# Antibody swaps against a GyrI-like protein

A phenylalanine on a helix, with acidic and basic side chains nearby, marks this site on a GyrI-like small molecule binding domain-containing protein from Bacillales. The binder is an antibody Fv.

Target sequence: MEIVIETILNIEGNRGLRRGTFHVLDREFKKNPTFTAAVTAYEWIQSQIRESGFRQTVIEKVTWNENNDITEDVKQIRPIIKDDLPF

Starting design: VH: QVQLVESGGGVVRPGRSLRLSCAASGFTDNRYTINWVRQAPGKGLEWVAYIYLYDSYTYYRDSVKGRFTISRDDSKNTLYLQMNSLRTEDTAVYYCARRPLVIPSPFGGSDGDDVWGLGTTVTVSS VL: DIVMTQSPLSLSVTPGEPASISCRSSQSLEDSDGISDLDWYLQKPGHSPQLLIYLASNRYSGVPDRFSGSGSGTEYTLKISRVEAEDVGVYYCMQDWEDPPTFGQGTKLEIK

Computed backbone of the complex, before any changes:
């Protein structure tokens, strides 16, 4: 299925709004839609940061399908590279 | 290397309780589910329960619902399976397993490894 | 619950020969995009299960290309093009389309 994600990022003082359409697996979305959307948005935000040259970025707002605010959910996604678990 | 180690198995009589542990070492992140899967002696695999590490959402198979509870201790990187009112039918090797999240395009497929512990044995007998 | 039925339940294969294992589900495992939510696992003797194939046809990282998965709807197949000694064990199909996740009964593969 498809979802629409909107991001408002502040990259070193410059605010930008972006909108994208993303494919997600039906099984993942039906079991935990907020999580699925947040992970998808997180990965897209990482790609935007990479495009900027790894500039300092503040996540100001993230939504899926206009009215579902996942800003705090996205900030909780933790790709940990240390020898411990996030539980 | 990510590793999962189960412990807390033993021999108990019906109606008693046990608490299994699933201790993790190595890197992981909160984009995974942790699953409890069991295997009775000489039998196949049976899914028992899972937890989303992201939000602690849990789901249990009907035969254990209300008797088994997953909890977590983030300070010890450990999940627990509290097993109450044990029955002879609960006799099995219990595995904890991390399943990879599959995220389709444009960001690509599986993130992280499929990881299983070695299992811990629970025997419920009179 | 979705019932997963494997056949055969036991398979004896000469090394170098192909093997084929079937899995049938009590309802379709296809999503709205036609993606089938079926996985294949191998449990070697004395070991924990390991993932071989996910979403019916995708080989998991490090799985040899002699393993392949196919199927749609309610019927799925795991094929091994040339069986090797290390392929011995019990093969399980598993669905994760609906809760609870469910496994097939298993197919024991042995070497002749």
């Amino acid at each position: 299925m498809e979802i629409v994600i909107e991001t408002i990022l502040n990259i070193e003082g410059n605010r930008g709004l972006r909108r994208g359409t993303f494919h997600v697996l039906d099984r993942e979305f039906k079991k935990n839609p907020t999580f699925t959307a947040a992970v998808t948005a997180y990965e897209w935000i990482q790609s935007q940061i990479r495009e900027s040259g790894f500039r300092q970025t503040v996540i100001e707002k993230v939504t899926w399908n206009e009215n579902n605010d996942i800003t705090e959910d996205v900030k909780q996604i933790r790709p940990i590279i240390k020898d411990d678990l996030p539980f | 290397q990510v590793q999962l180690v189960e412990s807390g198995g033993g021999v108990v009589r019906p109606g008693r309780s046990l608490r299994l542990s699933c201790a993790a070492s190595g890197f992981t992140d909160n984009r995974y589910t942790i699953n409890w899967v069991r295997q009775a002696p000489g039998k196949g695999l049976e899914w028992v329960a899972y937890i989303y590490l992201y939000d602690s959402y849990t789901y249990y198979r009907d035969s254990v619902k209300g008797r088994f509870t997953i909890s977590r201790d983030d300070s010890k990187n450990t999940l627990y399976l509290q097993m109450n009112s044990l029955r002879t039918e609960d006799t099995a090797v219990y595995y904890c397993a991390r399943r990879p999240l599959v995220i389709p395009s444009p960001f690509g497929g599986s993130d992280g490894d499929d990881v299983w512990g070695l299992g811990t044995t629970v025997t419920v007998s009179s | 619950d979705i019932v997963m039925t494997q056949s055969p339940l036991s398979l004896s294969v000469t090394p170098g020969e192909p093997a084929s294992i079937s899995c049938r589900s009590s309802q379709s495992l296809e999503d709205s995009d036609g993606i089938s939510d079926l996985d294949w696992y191998l449990q070697k003797p004395g070991h924990s299960p390991q993932l071989l194939i996910y979403l019916a046809s995708n080989r998991y990282s490090g799985v040899p290309d002699r393993f392949s998965g196919s199927g749609s709807g309610t019927e799925y197949t795991l094929k091994i093009s040339r069986v090797e000694a290390e392929d011995v064990g019990v093969y399980y199909c598993m669905q994760d389309w609906e809760d609870p996740p469910t496994f097939g009964q298993g197919t024991k593969l042995e070497i002749k």

All structures and changes in binding described here are computed, and none is measured in the lab. H: and L: mark the antibody's heavy and light chains, and unprefixed residues belong to the target. Numbering is sequential along each chain. Each mutant is built on and compared with the running best, initially the starting design.

## 1. L:Asp37Ser

In CDR-L1, L:Asp37 lies against Arg27 and forms a salt bridge with it. What happens with a small, neutral serine?

Result: The swap is expected to help and is carried forward. Serine only grazes Arg27, and H:Asp29 leaves Pro79. These lost contacts do not explain the gain.

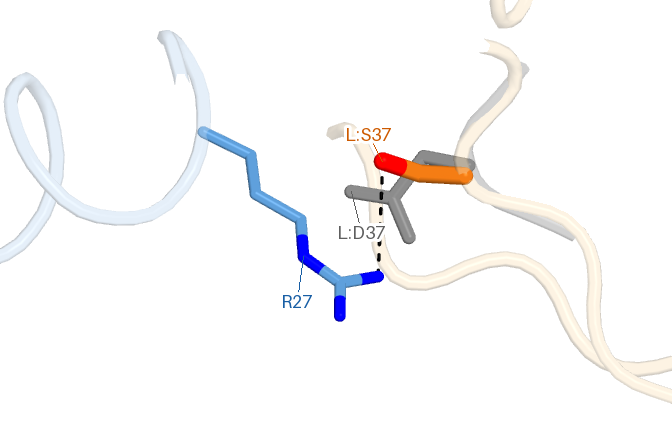
L:Asp37Ser beside Arg27, with the old side chain gray, the new one orange and the target blue. Here and below, any dashes link polar atoms that lie close in one sampled model; the text goes by what most predictions agree on, which may be fewer bonds.

## 2. H:Arg31Phe + H:Leu53Trp + L:Trp97Tyr

H:Arg31 in CDR-H1 touches Phe35, Val39 and Ile77 and pairs with Glu43. L:Trp97 in CDR-L3 covers Asp26, Arg27 and Lys30, while H:Leu53 in CDR-H2 has no stable contact. How do three new aromatics fare?

Result: The mutant scores below the running best. H:Phe31 keeps Phe35 and Val39 but loses the salt bridge, L:Tyr97 merely brushes Arg27, and H:Trp53 finds no partner. Either weakened contact could be responsible.

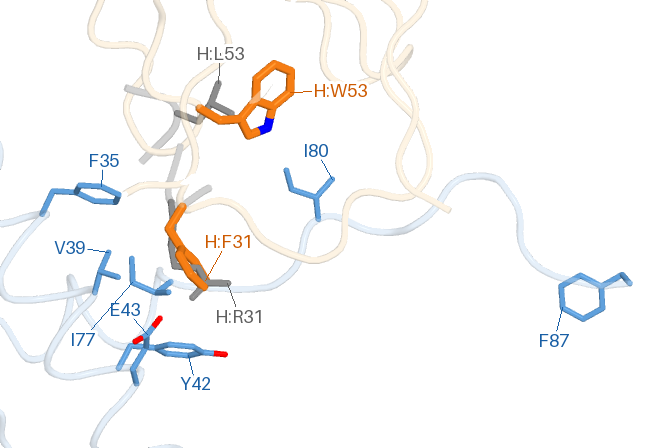
H:Arg31Phe + H:Leu53Trp, with Phe35, Val39, Glu43 and Ile77.

## 3. H:Arg31Leu + H:Phe107Ile

H:Arg31 bridges to Glu43, and H:Phe107 in CDR-H3 rests on Phe22, Glu43, Trp44 and Ser47. Can branched hydrocarbons stand in for both?

Result: The predicted effect is strongly negative. The complex is too uncertain for its contacts to be read, and neither swap can be singled out.

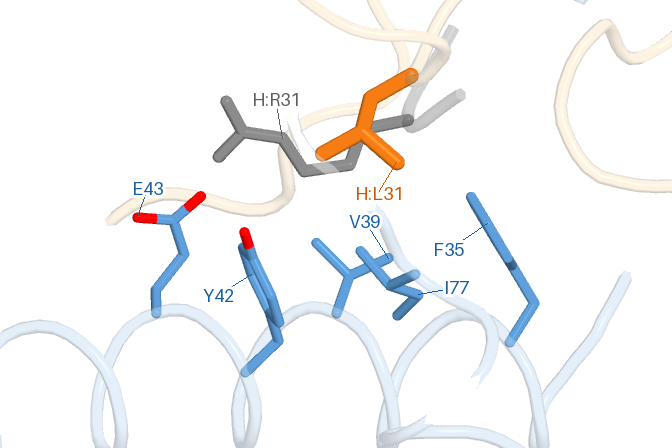
H:Arg31Leu, with Phe35, Val39 and Glu43.

## 4. H:Leu101Arg + H:Val102Leu

In CDR-H3, H:Leu101 currently has no consistent partner, and H:Val102 touches Leu25. What does lengthening both, and charging one, do?

Result: This pair scores above the running best and is kept. H:Arg101 lies against Phe35 and forms a salt bridge with Glu28, which may offset its closeness to the positive Arg27 and Lys31. H:Leu102 only just reaches Glu28. Each swap's share of the gain is unknown.

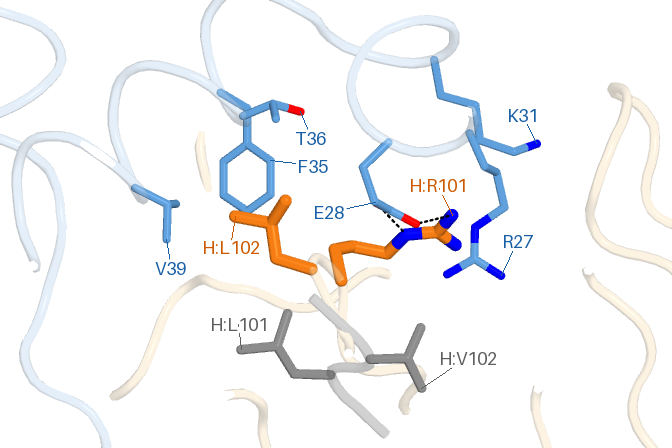
H:Leu101Arg + H:Val102Leu near Glu28 and Phe35, with the old binder laid onto the new pose.

## 5. H:Asn30Gly + L:Asp31Trp

H:Asn30 in CDR-H1 hydrogen-bonds to the backbone of Gln76 and Arg78. L:Asp31 in CDR-L1 sits against the similarly charged Asp26. What follows from removing one side chain and enlarging the other?

Result: The pair is expected to hurt greatly, and no reliable placement on the target emerges. Glycine cannot supply asparagine's side-chain hydrogen bonds, and tryptophan may crowd Asp26, but both explanations are conjecture.

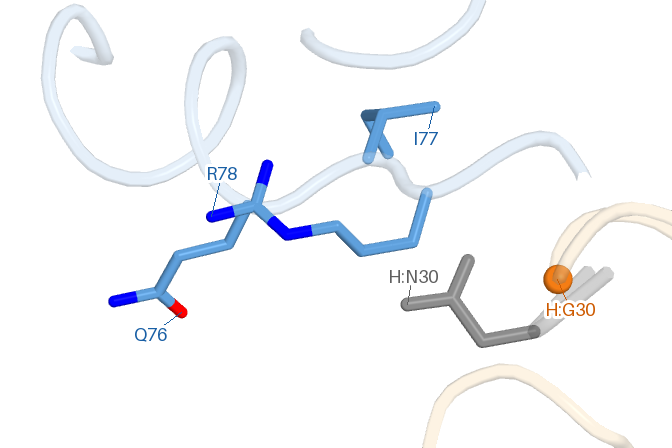
H:Asn30Gly, with Gln76, Ile77 and Arg78.

## 6. H:Phe27His

H:Phe27 in CDR-H1 makes only glancing contact with Ile81. Does a more polar ring matter?

Result: The mutant scores about level with the running best and is not kept. Histidine settles against Ile81, apparently with little net benefit.

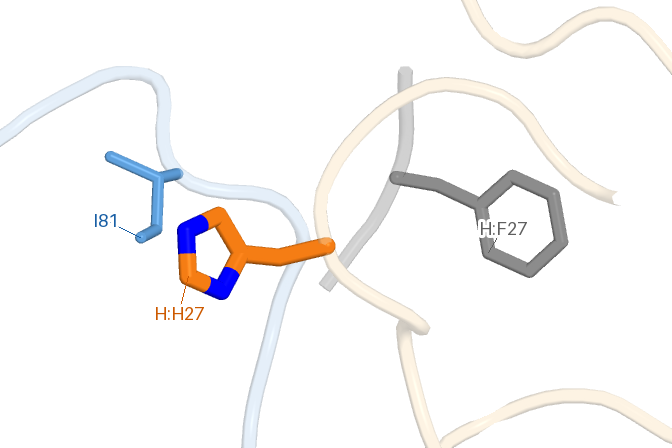
H:Phe27His beside Ile81, with the old binder laid onto the new pose.

## 7. H:Arg31Gln

H:Arg31 now touches Phe35, Val39 and Ile80, pairs with Glu43 and hydrogen-bonds to the Arg78 backbone. Can neutral glutamine do this job?

Result: The predicted effect is negative. Glutamine keeps the backbone bond and touches Ile77 and Ile80, but loses Phe35, Val39 and Glu43. Arginine's reach and charge probably both count along this helix.

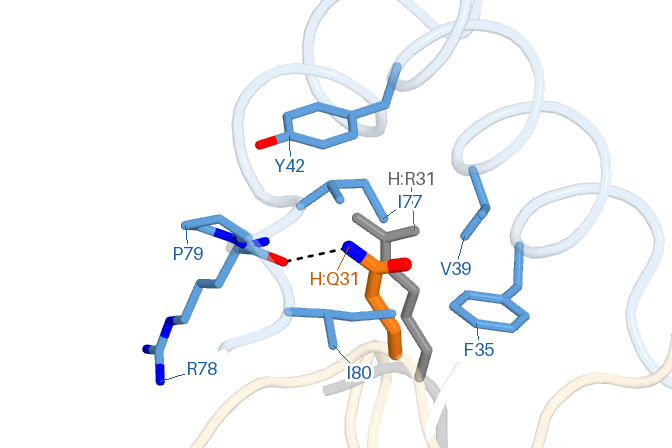
H:Arg31Gln, with Phe35, Val39, Ile77, Arg78 and Ile80.

## 8. H:Arg31Tyr + L:Trp97Leu

H:Arg31 holds Glu43, while L:Trp97 spans Asp26, Arg27 and Lys30. How do a hydroxyl-bearing ring and a smaller hydrophobe compare?

Result: They score below the running best. Tyrosine touches Val39 and Ile77 but offers Glu43 only a hydrogen bond, and leucine skims Arg27 and Lys31. The lost charge, the lost indole surface or both may be to blame.

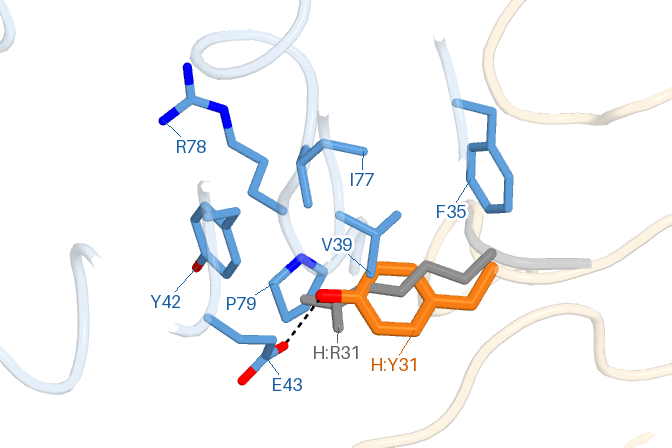
H:Arg31Tyr, with Val39, Glu43 and Ile77.

## 9. H:Tyr57Val

H:Tyr57 in CDR-H2 makes no lasting contact with the target. What does valine change?

Result: The predicted effect is positive, and the swap joins the running best. Valine has no stable partner either. Elsewhere, L:Asp96 gains contact with Arg27 and is no longer close to the negative Glu28, so any benefit seems indirect.

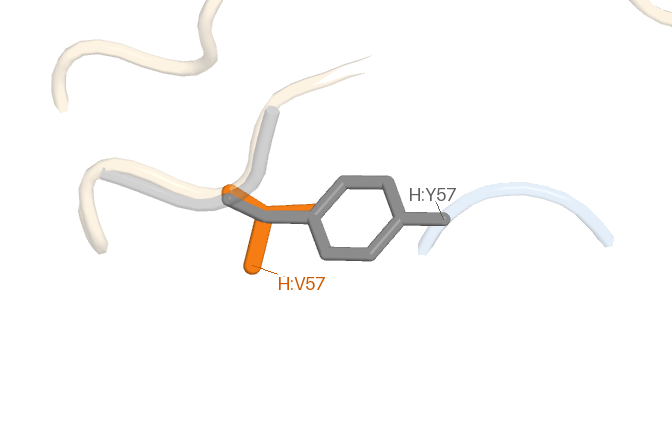
H:Tyr57Val, with no target residue near enough to draw.

## 10. H:Asp29Trp + L:Trp97Glu

H:Asp29 in CDR-H1 touches Ile80 and bonds to the Ile81 backbone. L:Trp97 still lies across Asp26, Arg27 and Lys30. What if one position gains an indole and the other an acid?

Result: The combination is expected to hurt. H:Trp29 finds no steady hold, and L:Glu97 trades broad packing for a salt bridge with Lys30. That charge pair apparently cannot repay what the two positions give up.

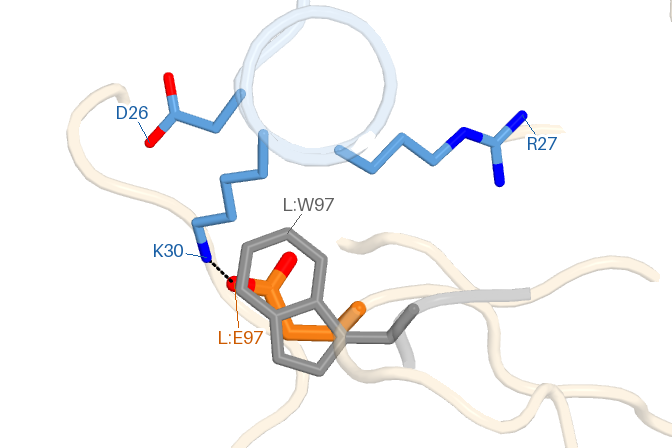
L:Trp97Glu, with Asp26, Arg27 and Lys30.

## 11. L:Asp96Met

L:Asp96 in CDR-L3 forms salt bridges with Arg27 and Lys31, and its backbone bonds to Lys31. How does methionine fare?

Result: It scores below the running best. Methionine touches Arg27 but loses those polar links, and L:Trp97 stops packing against Lys30. A long hydrophobic chain may suit this charged spot poorly and disturb its neighbour.

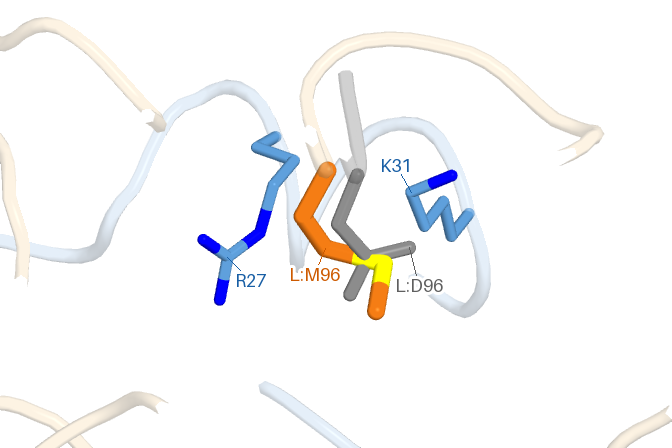
L:Asp96Met, with Arg27 and Lys31.

## 12. L:Ser32Arg

L:Ser32 in CDR-L1 hydrogen-bonds to Asp26 through both backbone and side chain. What does a positive charge do here?

Result: The predicted effect is roughly neutral, and serine stays. Arginine lies against Asp26 and forms a salt bridge, seemingly an even exchange for the hydrogen bonds.

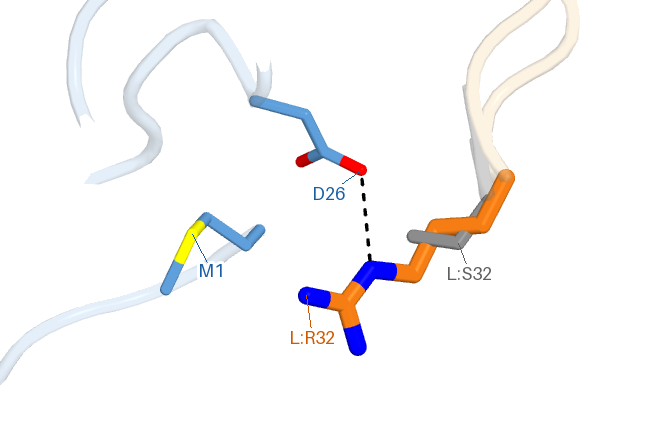
L:Ser32Arg, with Met1 and Asp26.

## 13. H:Arg101Leu + H:Asp113Leu

In CDR-H3, H:Arg101 pairs with Glu28 and touches Phe35, while H:Asp113 pairs with Lys82. What happens when both become leucine?

Result: The mutant scores about the same and is set aside. The antibody shifts, with H:Leu101 against Glu28 and Phe35 and H:Leu113 unengaged. New salt bridges, from H:Arg99 to Glu28 and from H:Asp111 to Arg27, may compensate for those removed.

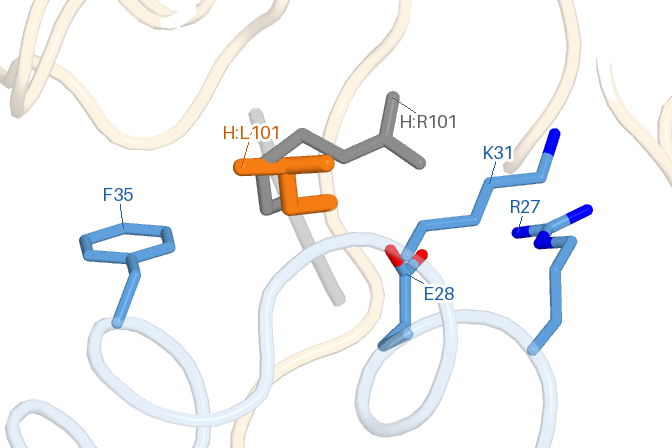
H:Arg101Leu, with Arg27, Glu28, Lys31 and Phe35.

## 14. H:Asp29Asn + L:Asp96Gly + L:Glu98Asp

H:Asp29 contacts Ile80 and Ile81. In CDR-L3, L:Asp96 bridges to Arg27 and Lys31, and L:Glu98 hardly reaches Lys30 and Lys31. What comes of removing two acids and shortening a third?

Result: Together the swaps are expected to help, and all are carried forward. H:Asn29 hydrogen-bonds to Asp84, which an aspartate would tend to repel. L:Asp98 pairs with Lys30, while L:Gly96 keeps only faint contact. The antibody shifts, bringing H:Leu102 against Glu28, Phe35 and Thr36. This repacking may contribute, but no single swap can take the credit.

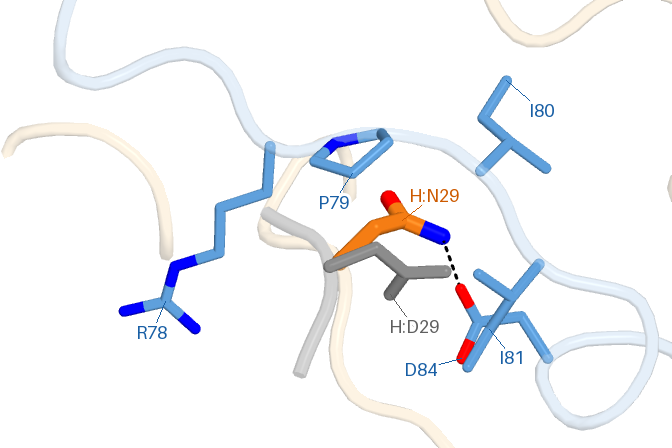
H:Asp29Asn, with Ile80, Ile81 and Asp84.

## 15. H:Phe27Gln + H:Arg101Gln + L:Tyr60Leu

H:Phe27 now rests on Asp84, H:Arg101 pairs with Glu28, and L:Tyr60 in CDR-L2 grazes Pro86. How do two glutamines and a leucine compare?

Result: The mutant scores far below the running best. H:Gln27 meets Ile81, H:Gln101 touches Glu28 and Phe35 and bonds to Thr36, and L:Leu60 has no partner. The antibody moves and H:Leu102 loses Glu28, Phe35 and Thr36, a plausible cost that cannot be traced to one swap.

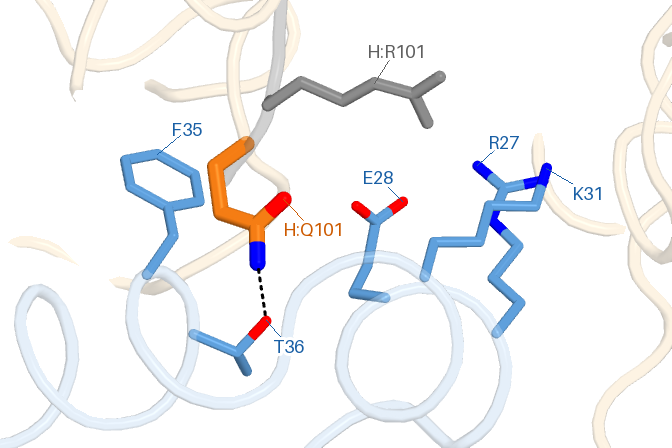
H:Arg101Gln, with Glu28, Phe35 and Thr36.

## 16. H:Arg31Leu

H:Arg31 lies along Phe35, Val39 and Ile80 and pairs with Glu43. What does leucine do as the only swap?

Result: It is expected to hurt severely. Leucine touches Phe35 and Ile77 but cannot form the salt bridge, and a shift again pulls H:Leu102 from Glu28, Phe35 and Thr36. Arginine may therefore help position the heavy-chain loops.

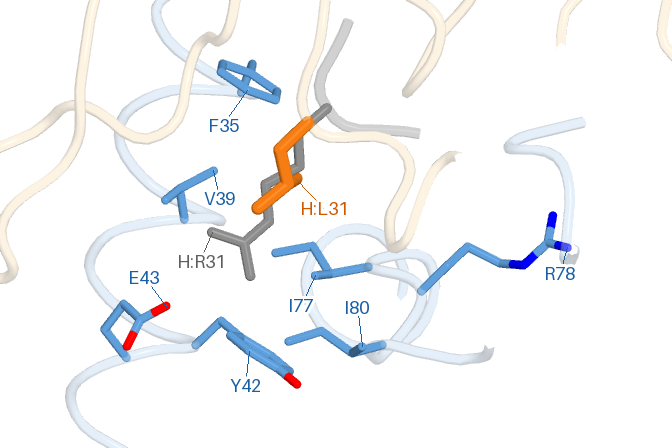
H:Arg31Leu, with Phe35, Val39, Glu43, Ile77 and Ile80.

## 17. H:Leu102Ser

H:Leu102 sits among Glu28, Phe35, Thr36 and Val39. Can a small polar side chain take its place?

Result: The predicted effect is large and negative. Serine makes no lasting contact, the antibody shifts, and H:Phe107 leaves Ile80. In this arrangement, the patch seems to need leucine's hydrophobic bulk.

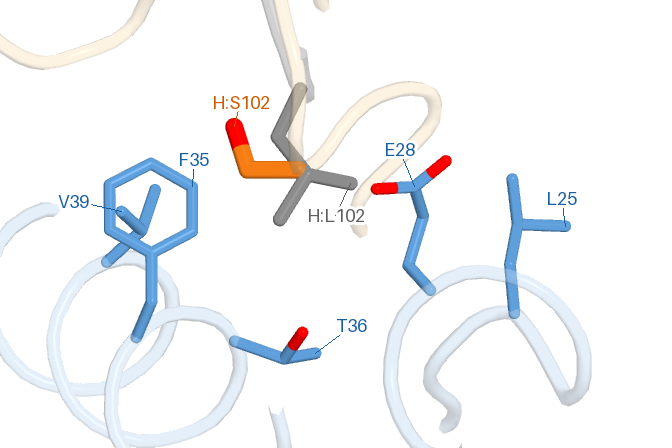
H:Leu102Ser, with Glu28, Phe35, Thr36 and Val39.

## 18. H:Phe107Leu

H:Phe107 now leans on Ile80 alone. Does its aromatic ring matter?

Result: Little change is expected, and phenylalanine stays. Leucine also touches Ile80, joined by H:Ile103, which suggests that either hydrophobe can serve.

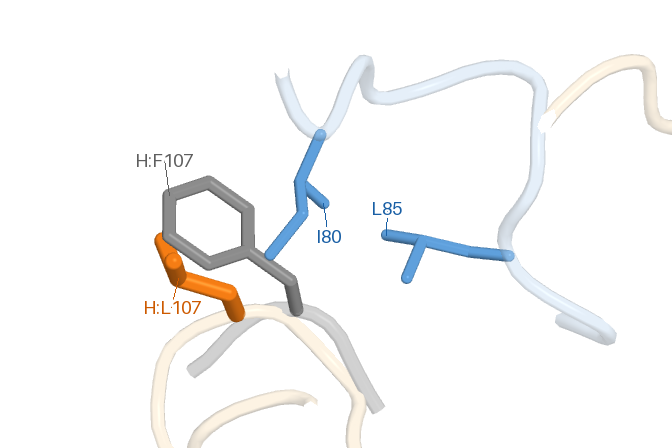
H:Phe107Leu, with Ile80 and Leu85.

## The best design and what the predictions favor

Mutant 14 is the overall best, scoring far above the start with a confidently predicted interface. It carries H:Asp29Asn + H:Tyr57Val + H:Leu101Arg + H:Val102Leu + L:Asp37Ser + L:Asp96Gly + L:Glu98Asp.

Final design: VH: QVQLVESGGGVVRPGRSLRLSCAASGFTNNRYTINWVRQAPGKGLEWVAYIYLYDSVTYYRDSVKGRFTISRDDSKNTLYLQMNSLRTEDTAVYYCARRPRLIPSPFGGSDGDDVWGLGTTVTVSS VL: DIVMTQSPLSLSVTPGEPASISCRSSQSLEDSDGISSLDWYLQKPGHSPQLLIYLASNRYSGVPDRFSGSGSGTEYTLKISRVEAEDVGVYYCMQGWDDPPTFGQGTKLEIK

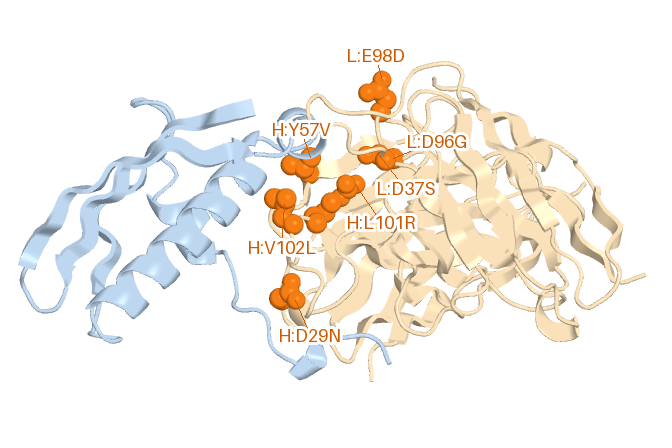
The final complex, with the target pale blue, the binder pale orange and side chains that differ from the start as orange spheres.

The predictions most clearly favor two residues against Phe35 and Val39. H:Arg31 combines a long packing surface with a charge for Glu43, and every mutant replacing it scores lower. H:Leu102 supplies hydrophobic bulk on the same helix.

Evidence from combined swaps is less direct. It favors a broad aromatic at L:Trp97 over Arg27 and Lys30, and neutral amides at H:Asn29 and H:Asn30 for Asp84 and the Gln76 backbone. H:Arg101 suits Glu28, although leucine is tolerated there in one paired swap. L:Ser37 and H:Val57 are each favored, for reasons the contacts leave unclear, while L:Ser32 tolerates arginine and H:Phe107 tolerates leucine.

For predicted binding, the things to avoid are neutralizing H:Arg31, making H:Leu102 small and polar, placing methionine at L:96 and, probably, shrinking L:Trp97. An added salt bridge is no guarantee of a gain on this target, where the predictions favor charge pairing that preserves close packing.